The surface that this nanobody covers on its target, an HTH domain-containing protein, is built from helices and loops. A helix near the N-terminus offers both polar and nonpolar side chains, and beside it lies a largely nonpolar patch formed by later parts of the chain.

Target sequence: MKTQNDLLGVLSRHIGRERAAGAAALARELGIDTRQLRKLVSELRLEGIAVCAHPRDGYYIAETVEELEETCQFLHARSMHALTLESRLRKIPLSDLIGQLHLRT

Starting nanobody: QWQLVESGGGLVQAGGSLRLSCTASGFTLSNFLNGWYRQTAGNEREWVAFIWPRGSTDYADSVKGRFTISRDNAKNTVYLQMNSLKPEDTAVYYCATFVNTPEFPGSYWGQGTPVTVSS

In silico complex, binder last:
Amino acid sequence: MKTQNDLLGVLSRHIGRERAAGAAALARELGIDTRQLRKLVSELRLEGIAVCAHPRDGYYIAETVEELEETCQFLHARSMHALTLESRLRKIPLSDLIGQLHLRT
Amino acid sequence: QWQLVESGGGLVQAGGSLRLSCTASGFTLSNFLNGWYRQTAGNEREWVAFIWPRGSTDYADSVKGRFTISRDNAKNTVYLQMNSLKPEDTAVYYCATFVNTPEFPGSYWGQGTPVTVSS
């Protein structure tokens, strides 16, 4: 079974956006499917490893603040979109939903 | 400013032991994931061992039971104790630290320390 350590081992050859590796190529090298690859990427990110993604170029380890910020902005936008959808389904303002999250945490 | 410096490599007979050291300056190693990688001529770099901030360790299958990674926080140093060395362990060994701070996202690498295991 391939783990986040195996993925980090491969990604150590892909530092910076110019050296990004495509998702299909990484999955093939690791012998896993792309769903499992995304799971391992998420695990590394949860551990604080700066795994960045670019739609055209693939995955890499951040080399600059700009690269990390771009990935974080993408993740932030997806999170806010999901919260917006939740606020609409619950019929409460987004600001109220976000306030509830702060109180729980 | 932030540096990793490896030492301890050399020539050793098969079955022998070596201890590699990696000392950091400019930052505290224990805040981050530290690891050892190795590279043989003409091949991709491969991971060998990791030590996580909380102290748990992981090893590549090819070295389990023979190599031990450890960290001395007072000396800001990570070690790789290599026992029962084999000719296929011959490589340049690199220390790495994976960093995610607002100023320095990414990774830091040492210069490498060569290890030769003779039969």
């Amino acid at each position: 079974m391939k783990t986040q350590n195996d993925l980090l081992g491969v990604l150590s050859r892909h530092i910076g956006r110019e050296r990004a590796a495509g998702a299909a190529a990484l999955a093939r090298e690791l012998g896993i499917d792309t769903r499992q690859l995304r799971k391992l990427v998420s695990e590394l990110r949860l551990e604080g490893i700066a795994v960045c993604a670019h739609p055209r170029d693939g995955y890499y380890i951040a080399e600059t603040v700009e690269e990390l910020e771009e990935t974080c902005q993408f993740l932030h936008a997806r999170s806010m979109h999901a919260l917006t959808l939740e606020s609409r389904l619950r019929k409460i303002p987004l600001s109220d939903l976000i306030g509830q999250l702060h109180l729980r945490t | 400013q932030w540096q990793l410096v490896e030492s301890g490599g050399g020539l050793v007979q098969a079955g022998g032991s070596l201890r590699l050291s990696c000392t950091a300056s400019g930052f505290t190693l224990s805040n981050f994931l530290n690891g050892w990688y190795r590279q043989t001529a003409g091949n991709e770099r491969e991971w060998v061992a990791f030590i996580w901030p909380r102290g748990s360790t992981d090893y590549a299958d090819s070295v389990k039971g023979r190599f031990t990674i450890s960290r001395d926080n007072a000396k800001n140093t990570v070690y790789l104790q290599m026992n029962s060395l084999k000719p296929e362990d011959t490589a340049v060994y690199y220390c790495a630290t994976f960093v995610n701070t607002p100023e320095f996202p990414g990774s830091y690498w040492g210069q490498g320390t060569p290890v030769t295991v003779s039969s």

Every structure and every verdict on binding here comes from computation, not experiment. Each design makes one substitution in the template, the best design so far, and is ranked against it. Residues are numbered sequentially along each chain, not by an antibody scheme.

## Design 1: F98I

Problem: How does F98I, in the binder's CDR3 loop, compare with the starting template?

Solution: It ranks lower. Phe98 rests against target Leu8, whereas the isoleucine design has no reliably predicted position on the target. Both side chains are hydrophobic, so the ring's reach or flat shape may be what counts.

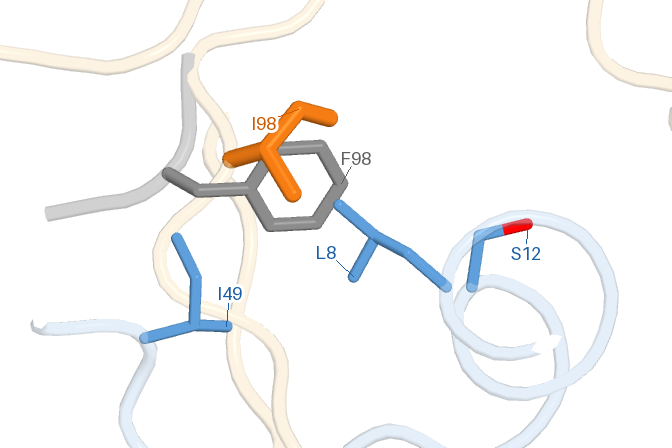
F98I laid onto the template's pose, with the old side chain gray, the new one orange and target Leu8, Ser12 and Ile49 blue. Throughout, dashed lines are the polar contacts of just the one model drawn; the text goes by what most predictions agree on, which may be fewer bonds.

## Design 2: N100V

Problem: N100V trades a polar amide in CDR3 for a small hydrophobic group. What follows?

Solution: The design ranks lower. Asn100 lies against target Ala50, but with valine the modelled complex becomes uncertain. Branching close to the backbone may suit this loop position poorly.

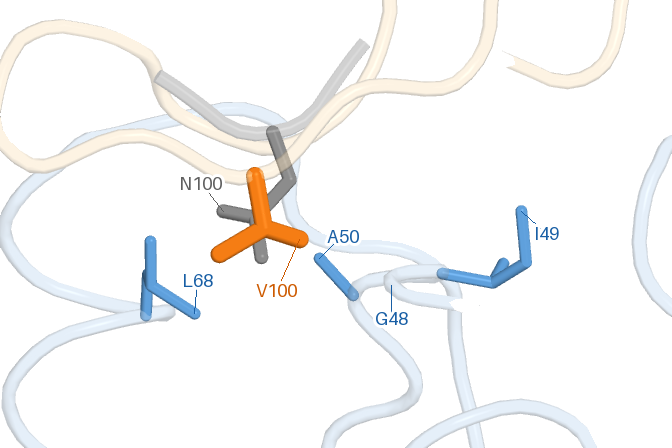
N100V beside target Gly48, Ile49, Ala50 and Leu68.

## Design 3: N100R

Problem: What happens when N100R puts a long, positively charged side chain at the same site?

Solution: This also ranks lower. No dependable arrangement emerges to replace the contact between binder Asn100 and target Ala50. A bulky charge is plausibly hard to accommodate on this nonpolar patch.

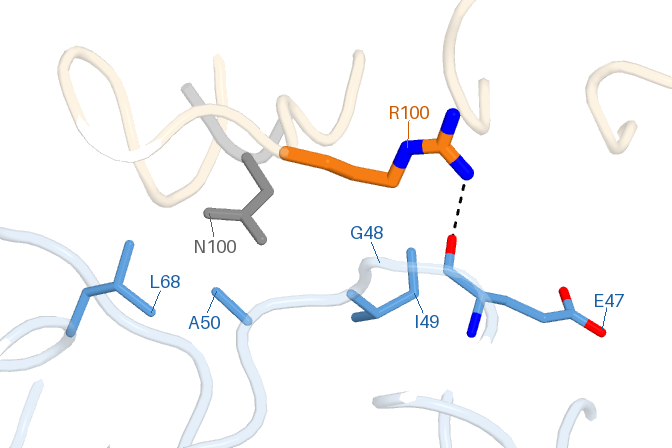
N100R with target Glu47, Gly48, Ile49, Ala50 and Leu68.

## Design 4: F50G

Problem: Where does F50G, which removes a CDR2 side chain, rank?

Solution: Lower than the template. Phe50 covers target Asn5 and Leu8, and the glycine design cannot be placed with confidence. Deleting the ring probably leaves a gap against the helix and may loosen the binder's backbone.

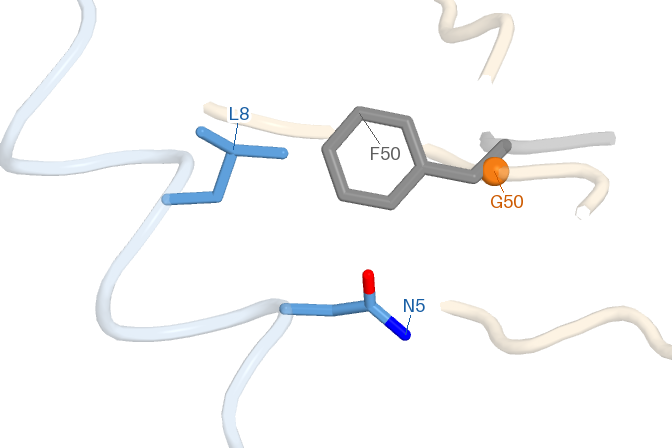
F50G next to target Asn5 and Leu8.

## Design 5: P105S

Problem: P105S exchanges a CDR3 proline for small, polar serine. How does it fare?

Solution: It ranks lower. Pro105 sits against target Thr64, Val65 and Leu68, while the serine design yields no trustworthy model. A hydroxyl is likely a poor replacement for proline's hydrocarbon ring on this mostly hydrophobic surface.

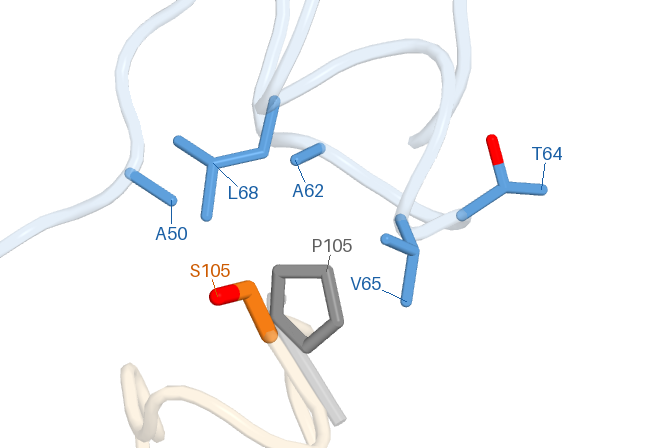
P105S laid onto the template's pose, with target Ala50, Ala62, Thr64, Val65 and Leu68.

## Design 6: D58I

Problem: What is the effect of D58I, which makes an acidic CDR2 position hydrophobic?

Solution: The result is a lower rank. Asp58 touches and hydrogen-bonds to target Asn5, and the placement of the isoleucine design is unresolved. Isoleucine's side chain cannot hydrogen-bond, so it may be a poor neighbour for that amide.

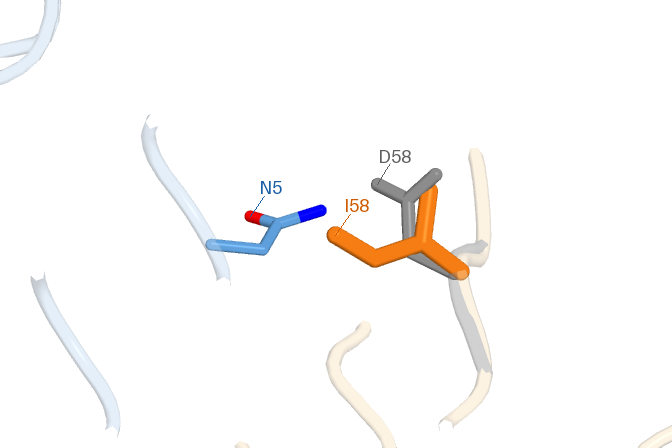
D58I laid onto the template's pose, beside target Asn5.

## Design 7: N100W

Problem: N100W brings a large aromatic group into CDR3. How does the design compare?

Solution: It ranks lower, and the starting nanobody remains the template. Asn100 meets target Ala50, but the model is too uncertain to assign contacts to tryptophan. Together with the arginine result, this suggests limited room.

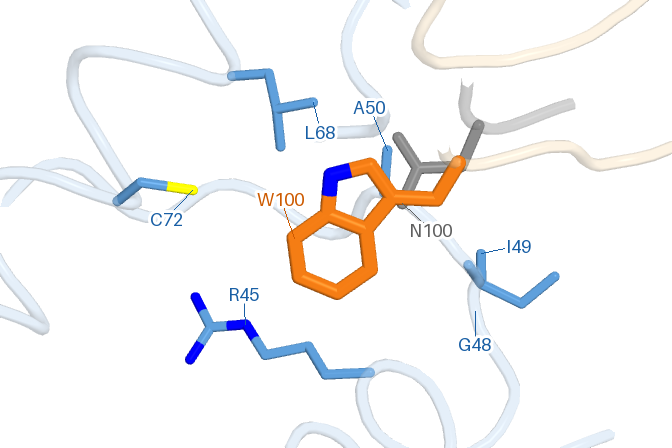
N100W among target Arg45, Gly48, Ile49, Ala50, Leu68 and Cys72.

## Design 8: P105V

Problem: What comes of P105V, which replaces the same CDR3 proline with valine?

Solution: The design ranks far higher and becomes the template. Val105 keeps proline's contacts with target Thr64, Val65 and Leu68 and adds Ala62. Elsewhere, binder Arg45 gains a hydrogen bond to the backbone of target Ser12, and binder Trp52 reaches target Ile49. Valine probably fills the nonpolar patch better, and removing proline's backbone constraint may help the wider interface settle.

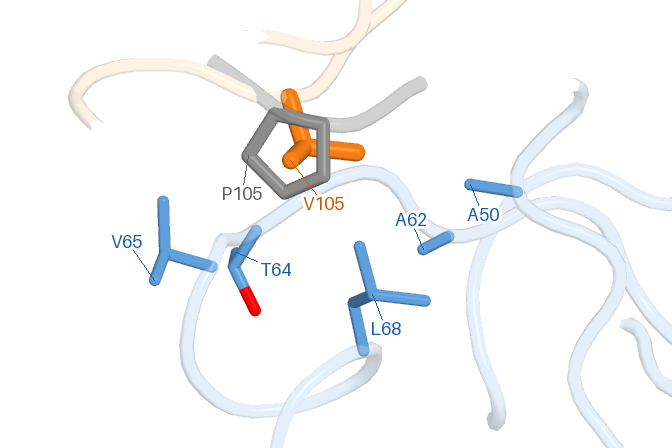
P105V with target Ala50, Ala62, Thr64, Val65 and Leu68.

## Design 9: S107V

Problem: S107V swaps a CDR3 serine for valine. Does the ranking move?

Solution: Hardly, so the template stays. Ser107 only grazes target Ile15, whereas valine packs against it. Binder Trp52 also gains contacts with target Gln4, Asn5 and Leu44, but binder Arg45 loses its hydrogen bonds to target Ser12 and Arg13. These changes may cancel out.

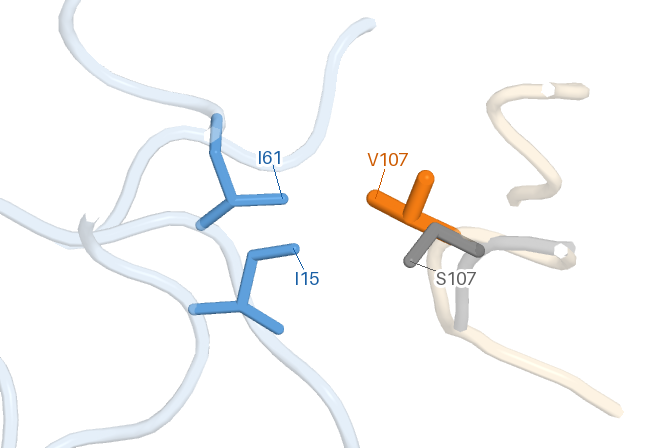
S107V near target Ile15 and Ile61.

## Design 10: D58Y

Problem: How does D58Y, an aromatic ring in place of the CDR2 aspartate, perform?

Solution: It ranks about level and is not kept. Tyr58 still touches target Asn5, without aspartate's hydrogen bond. Binder Trp52 and Tyr37 gain hydrogen bonds to target Asn5 and Ser12, respectively, while the backbone of binder Arg45 loses its bond to target Arg13. Aspartate's bond thus seems replaceable, and its absence alone is unlikely to explain D58I.

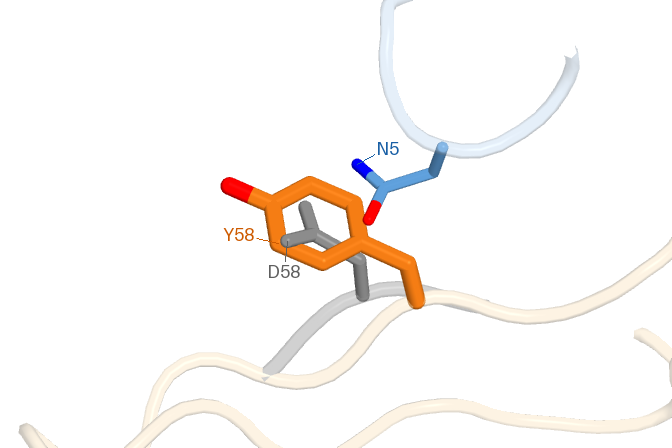
D58Y alongside target Asn5.

## Design 11: G106M

Problem: G106M adds a long, flexible side chain to CDR3. What is the outcome?

Solution: It ranks far lower. Gly106 just brushes target Ala62 and Glu63, and methionine leaves the complex without a reliable predicted arrangement. There may be no space for it, or the loop may need a backbone shape that glycine adopts most easily.

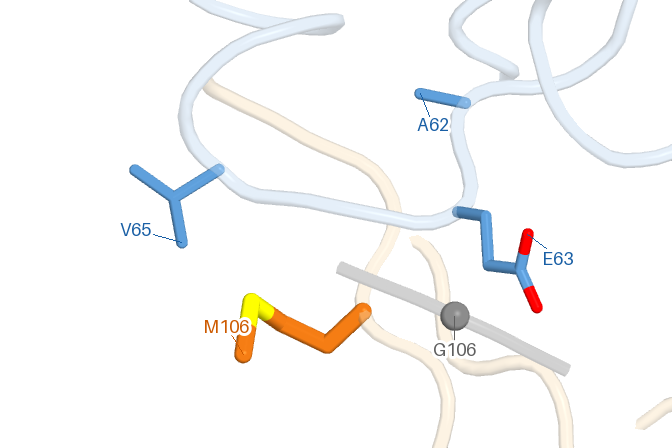
G106M with target Ala62, Glu63 and Val65.

## Design 12: R54N

Problem: What does R54N, which removes a positive charge from CDR2, do to the ranking?

Solution: The rank is essentially unchanged, and arginine stays. Arg54 forms a salt bridge with target Glu47, while asparagine makes no lasting target contact. Binder Arg45 also loses its hydrogen bonds to target Ser12 and Arg13, and binder Trp52 gains one to target Asn5. The bridge apparently contributes little, as is common when water competes for the charges.

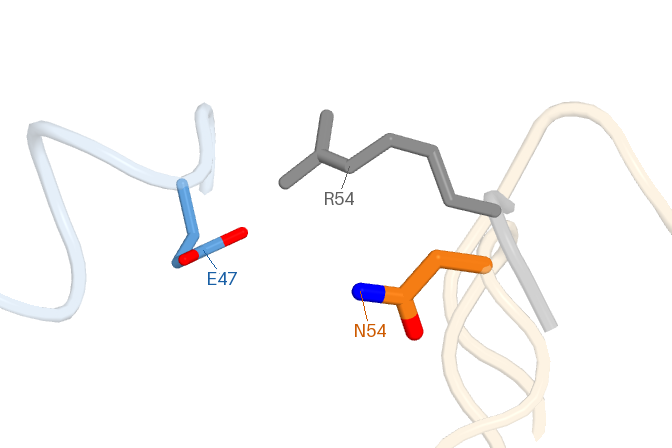
R54N and target Glu47.

## Design 13: F50Y

Problem: F50Y adds a hydroxyl to a CDR2 ring. Where does this design land?

Solution: It ranks higher and takes over as the template. Tyr50 preserves phenylalanine's packing against target Asn5 and Leu8 and adds a hydrogen bond to the backbone of target Gly9. That bond is the likely source of the gain, since glycine leaves the helix backbone accessible.

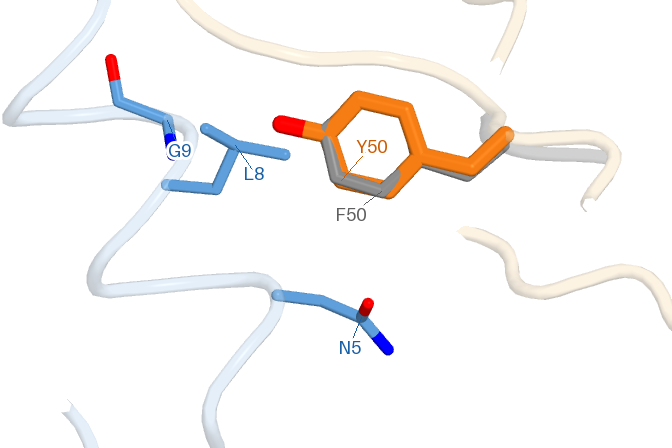
F50Y with target Asn5, Leu8 and Gly9.

## Design 14: V105Y

Problem: How does V105Y, which enlarges the valine introduced into CDR3, compare?

Solution: It ranks far lower. Tyrosine retains target Ala62 and Leu68, adds Ala50 and Glu63, and hydrogen-bonds to the Ala62 backbone. However, it gives up target Thr64 and Val65, and the backbone of binder Arg45 loses its bond to target Arg13. The compact fit of valine seems to matter more than the new contacts.

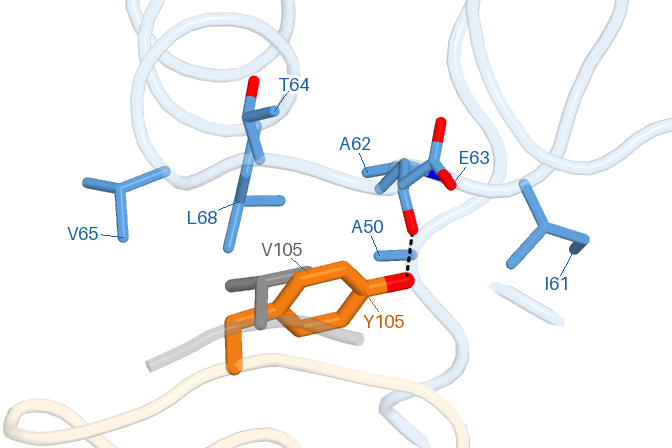
V105Y among target Ala50, Ile61, Ala62, Glu63, Thr64, Val65 and Leu68.

## Design 15: W52K

Problem: W52K replaces a CDR2 tryptophan with positively charged lysine. What results?

Solution: The design ranks lower. Trp52 lies against target Glu47 and Ile49. Lysine keeps those contacts and adds a salt bridge to target Glu47, packing on Leu8 and hydrogen bonds to Gln4 and Asn5. Among other shifts, binder Leu33 moves from target Ile49 to Leu8, and binder Glu44 loses its salt bridge with target Arg13. The added polar contacts may not repay the loss of that bridge and of the broad ring.

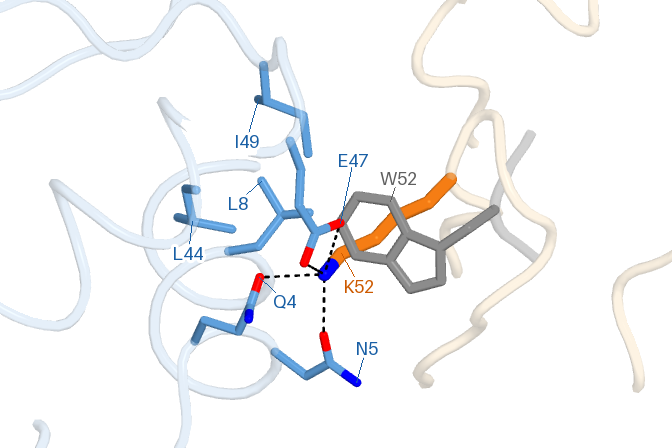
W52K with target Gln4, Asn5, Leu8, Leu44, Glu47 and Ile49.

## Design 16: F104R

Problem: What happens when F104R turns an aromatic CDR3 residue into a charged one?

Solution: It ranks higher and is carried forward. Both side chains only skim target Val65, so the contacts do not explain the gain.

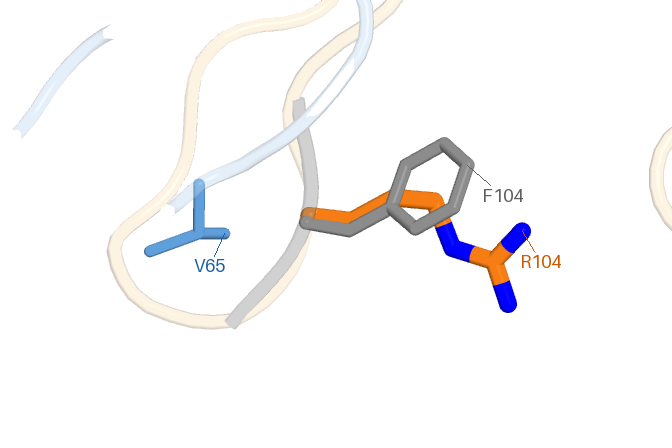
F104R near target Val65.

## Design 17: E103T

Problem: E103T removes a negative charge from the neighbouring CDR3 position. How does it rank?

Solution: About the same as the template, which is retained. Glutamate and threonine each make only glancing contact with target Val65, consistent with a peripheral position.

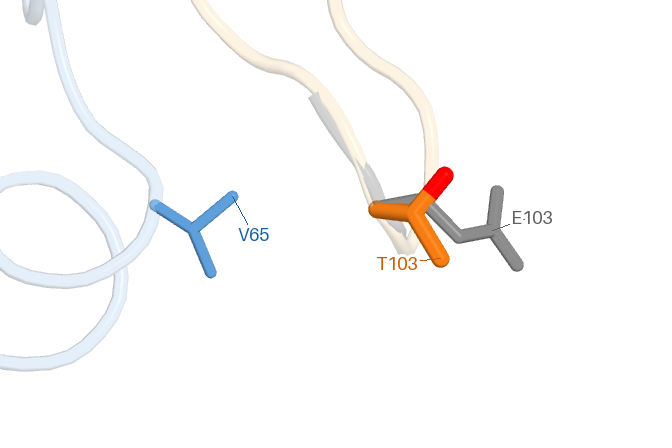
E103T beside target Val65.

## Design 18: W52F

Problem: How does W52F, a smaller aromatic side chain in CDR2, fare?

Solution: It ranks far lower. Phenylalanine meets target Asn5 in place of tryptophan's partners, Glu47 and Ile49. Hydrogen bonds from binder Arg45 to target Arg13 and from binder Trp47 to target Asp6 also disappear. Aromatic character alone appears insufficient without tryptophan's size and shape.

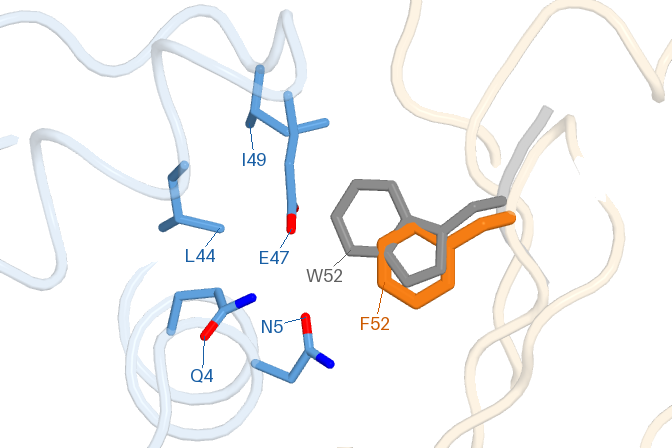
W52F with target Gln4, Asn5, Leu44, Glu47 and Ile49.

## Design 19: N100L

Problem: N100L gives CDR3 a nonpolar side chain shaped much like asparagine. What is the effect?

Solution: The design roughly ties with the template and is not adopted. Here Asn100 hydrogen-bonds to the backbone of target Gly48, whereas leucine packs against target Gly48 and Ala50. Binder Trp47 loses its packing on target Asp6. Shape may matter more than polarity at this site, although valine, arginine and tryptophan are compared on a different template.

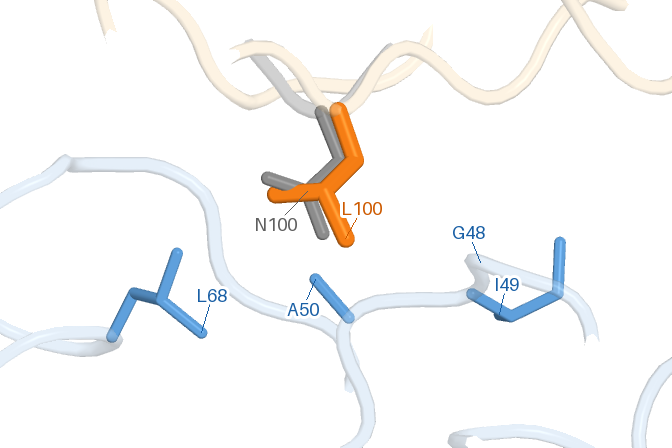
N100L with target Gly48, Ile49, Ala50 and Leu68.

## What the target wants

The best design overall is design 16, which combines P105V, F50Y and F104R. It ranks far higher than the start, and its interface is predicted with confidence.

Final nanobody: QWQLVESGGGLVQAGGSLRLSCTASGFTLSNFLNGWYRQTAGNEREWVAYIWPRGSTDYADSVKGRFTISRDNAKNTVYLQMNSLKPEDTAVYYCATFVNTPERVGSYWGQGTPVTVSS

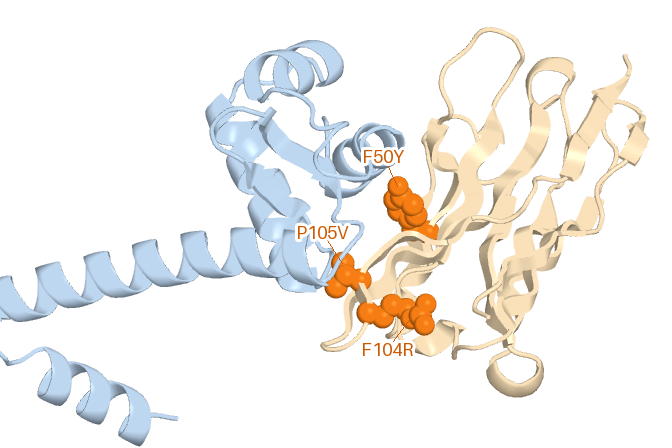
The whole final complex, with the target pale blue, the binder pale orange and the side chains changed by F50Y, F104R and P105V as orange spheres.

In CDR3, the predictions favor compact, hydrophobic Val105 against target Ala62, Thr64, Val65 and Leu68, with glycine next to it at 106. They also favor the ring of Phe98 on target Leu8 and Ile61, a medium-sized asparagine or leucine at binder position 100, and arginine over phenylalanine at 104, though no contact accounts for that preference.

In CDR2, they favor Tyr50, which both packs on and hydrogen-bonds to the target's N-terminal helix, and broad Trp52 across target Glu47 and Ile49. Aspartate or tyrosine serves at binder position 58. Framework residues Tyr37, Glu44, Arg45, Trp47 and Trp109 also line that helix in the model, and binder Leu33 meets target Ile49, but no substitution tests them.

The predictions argue against serine or tyrosine at binder position 105, methionine at 106, isoleucine at 58 or 98, glycine at 50, lysine or phenylalanine at 52, and valine, arginine or tryptophan at 100. Positions 54, 103 and 107 tolerate the substitutions tried. Overall, the predictions favor side chains that fit the existing packing over ones that add contacts while disturbing it.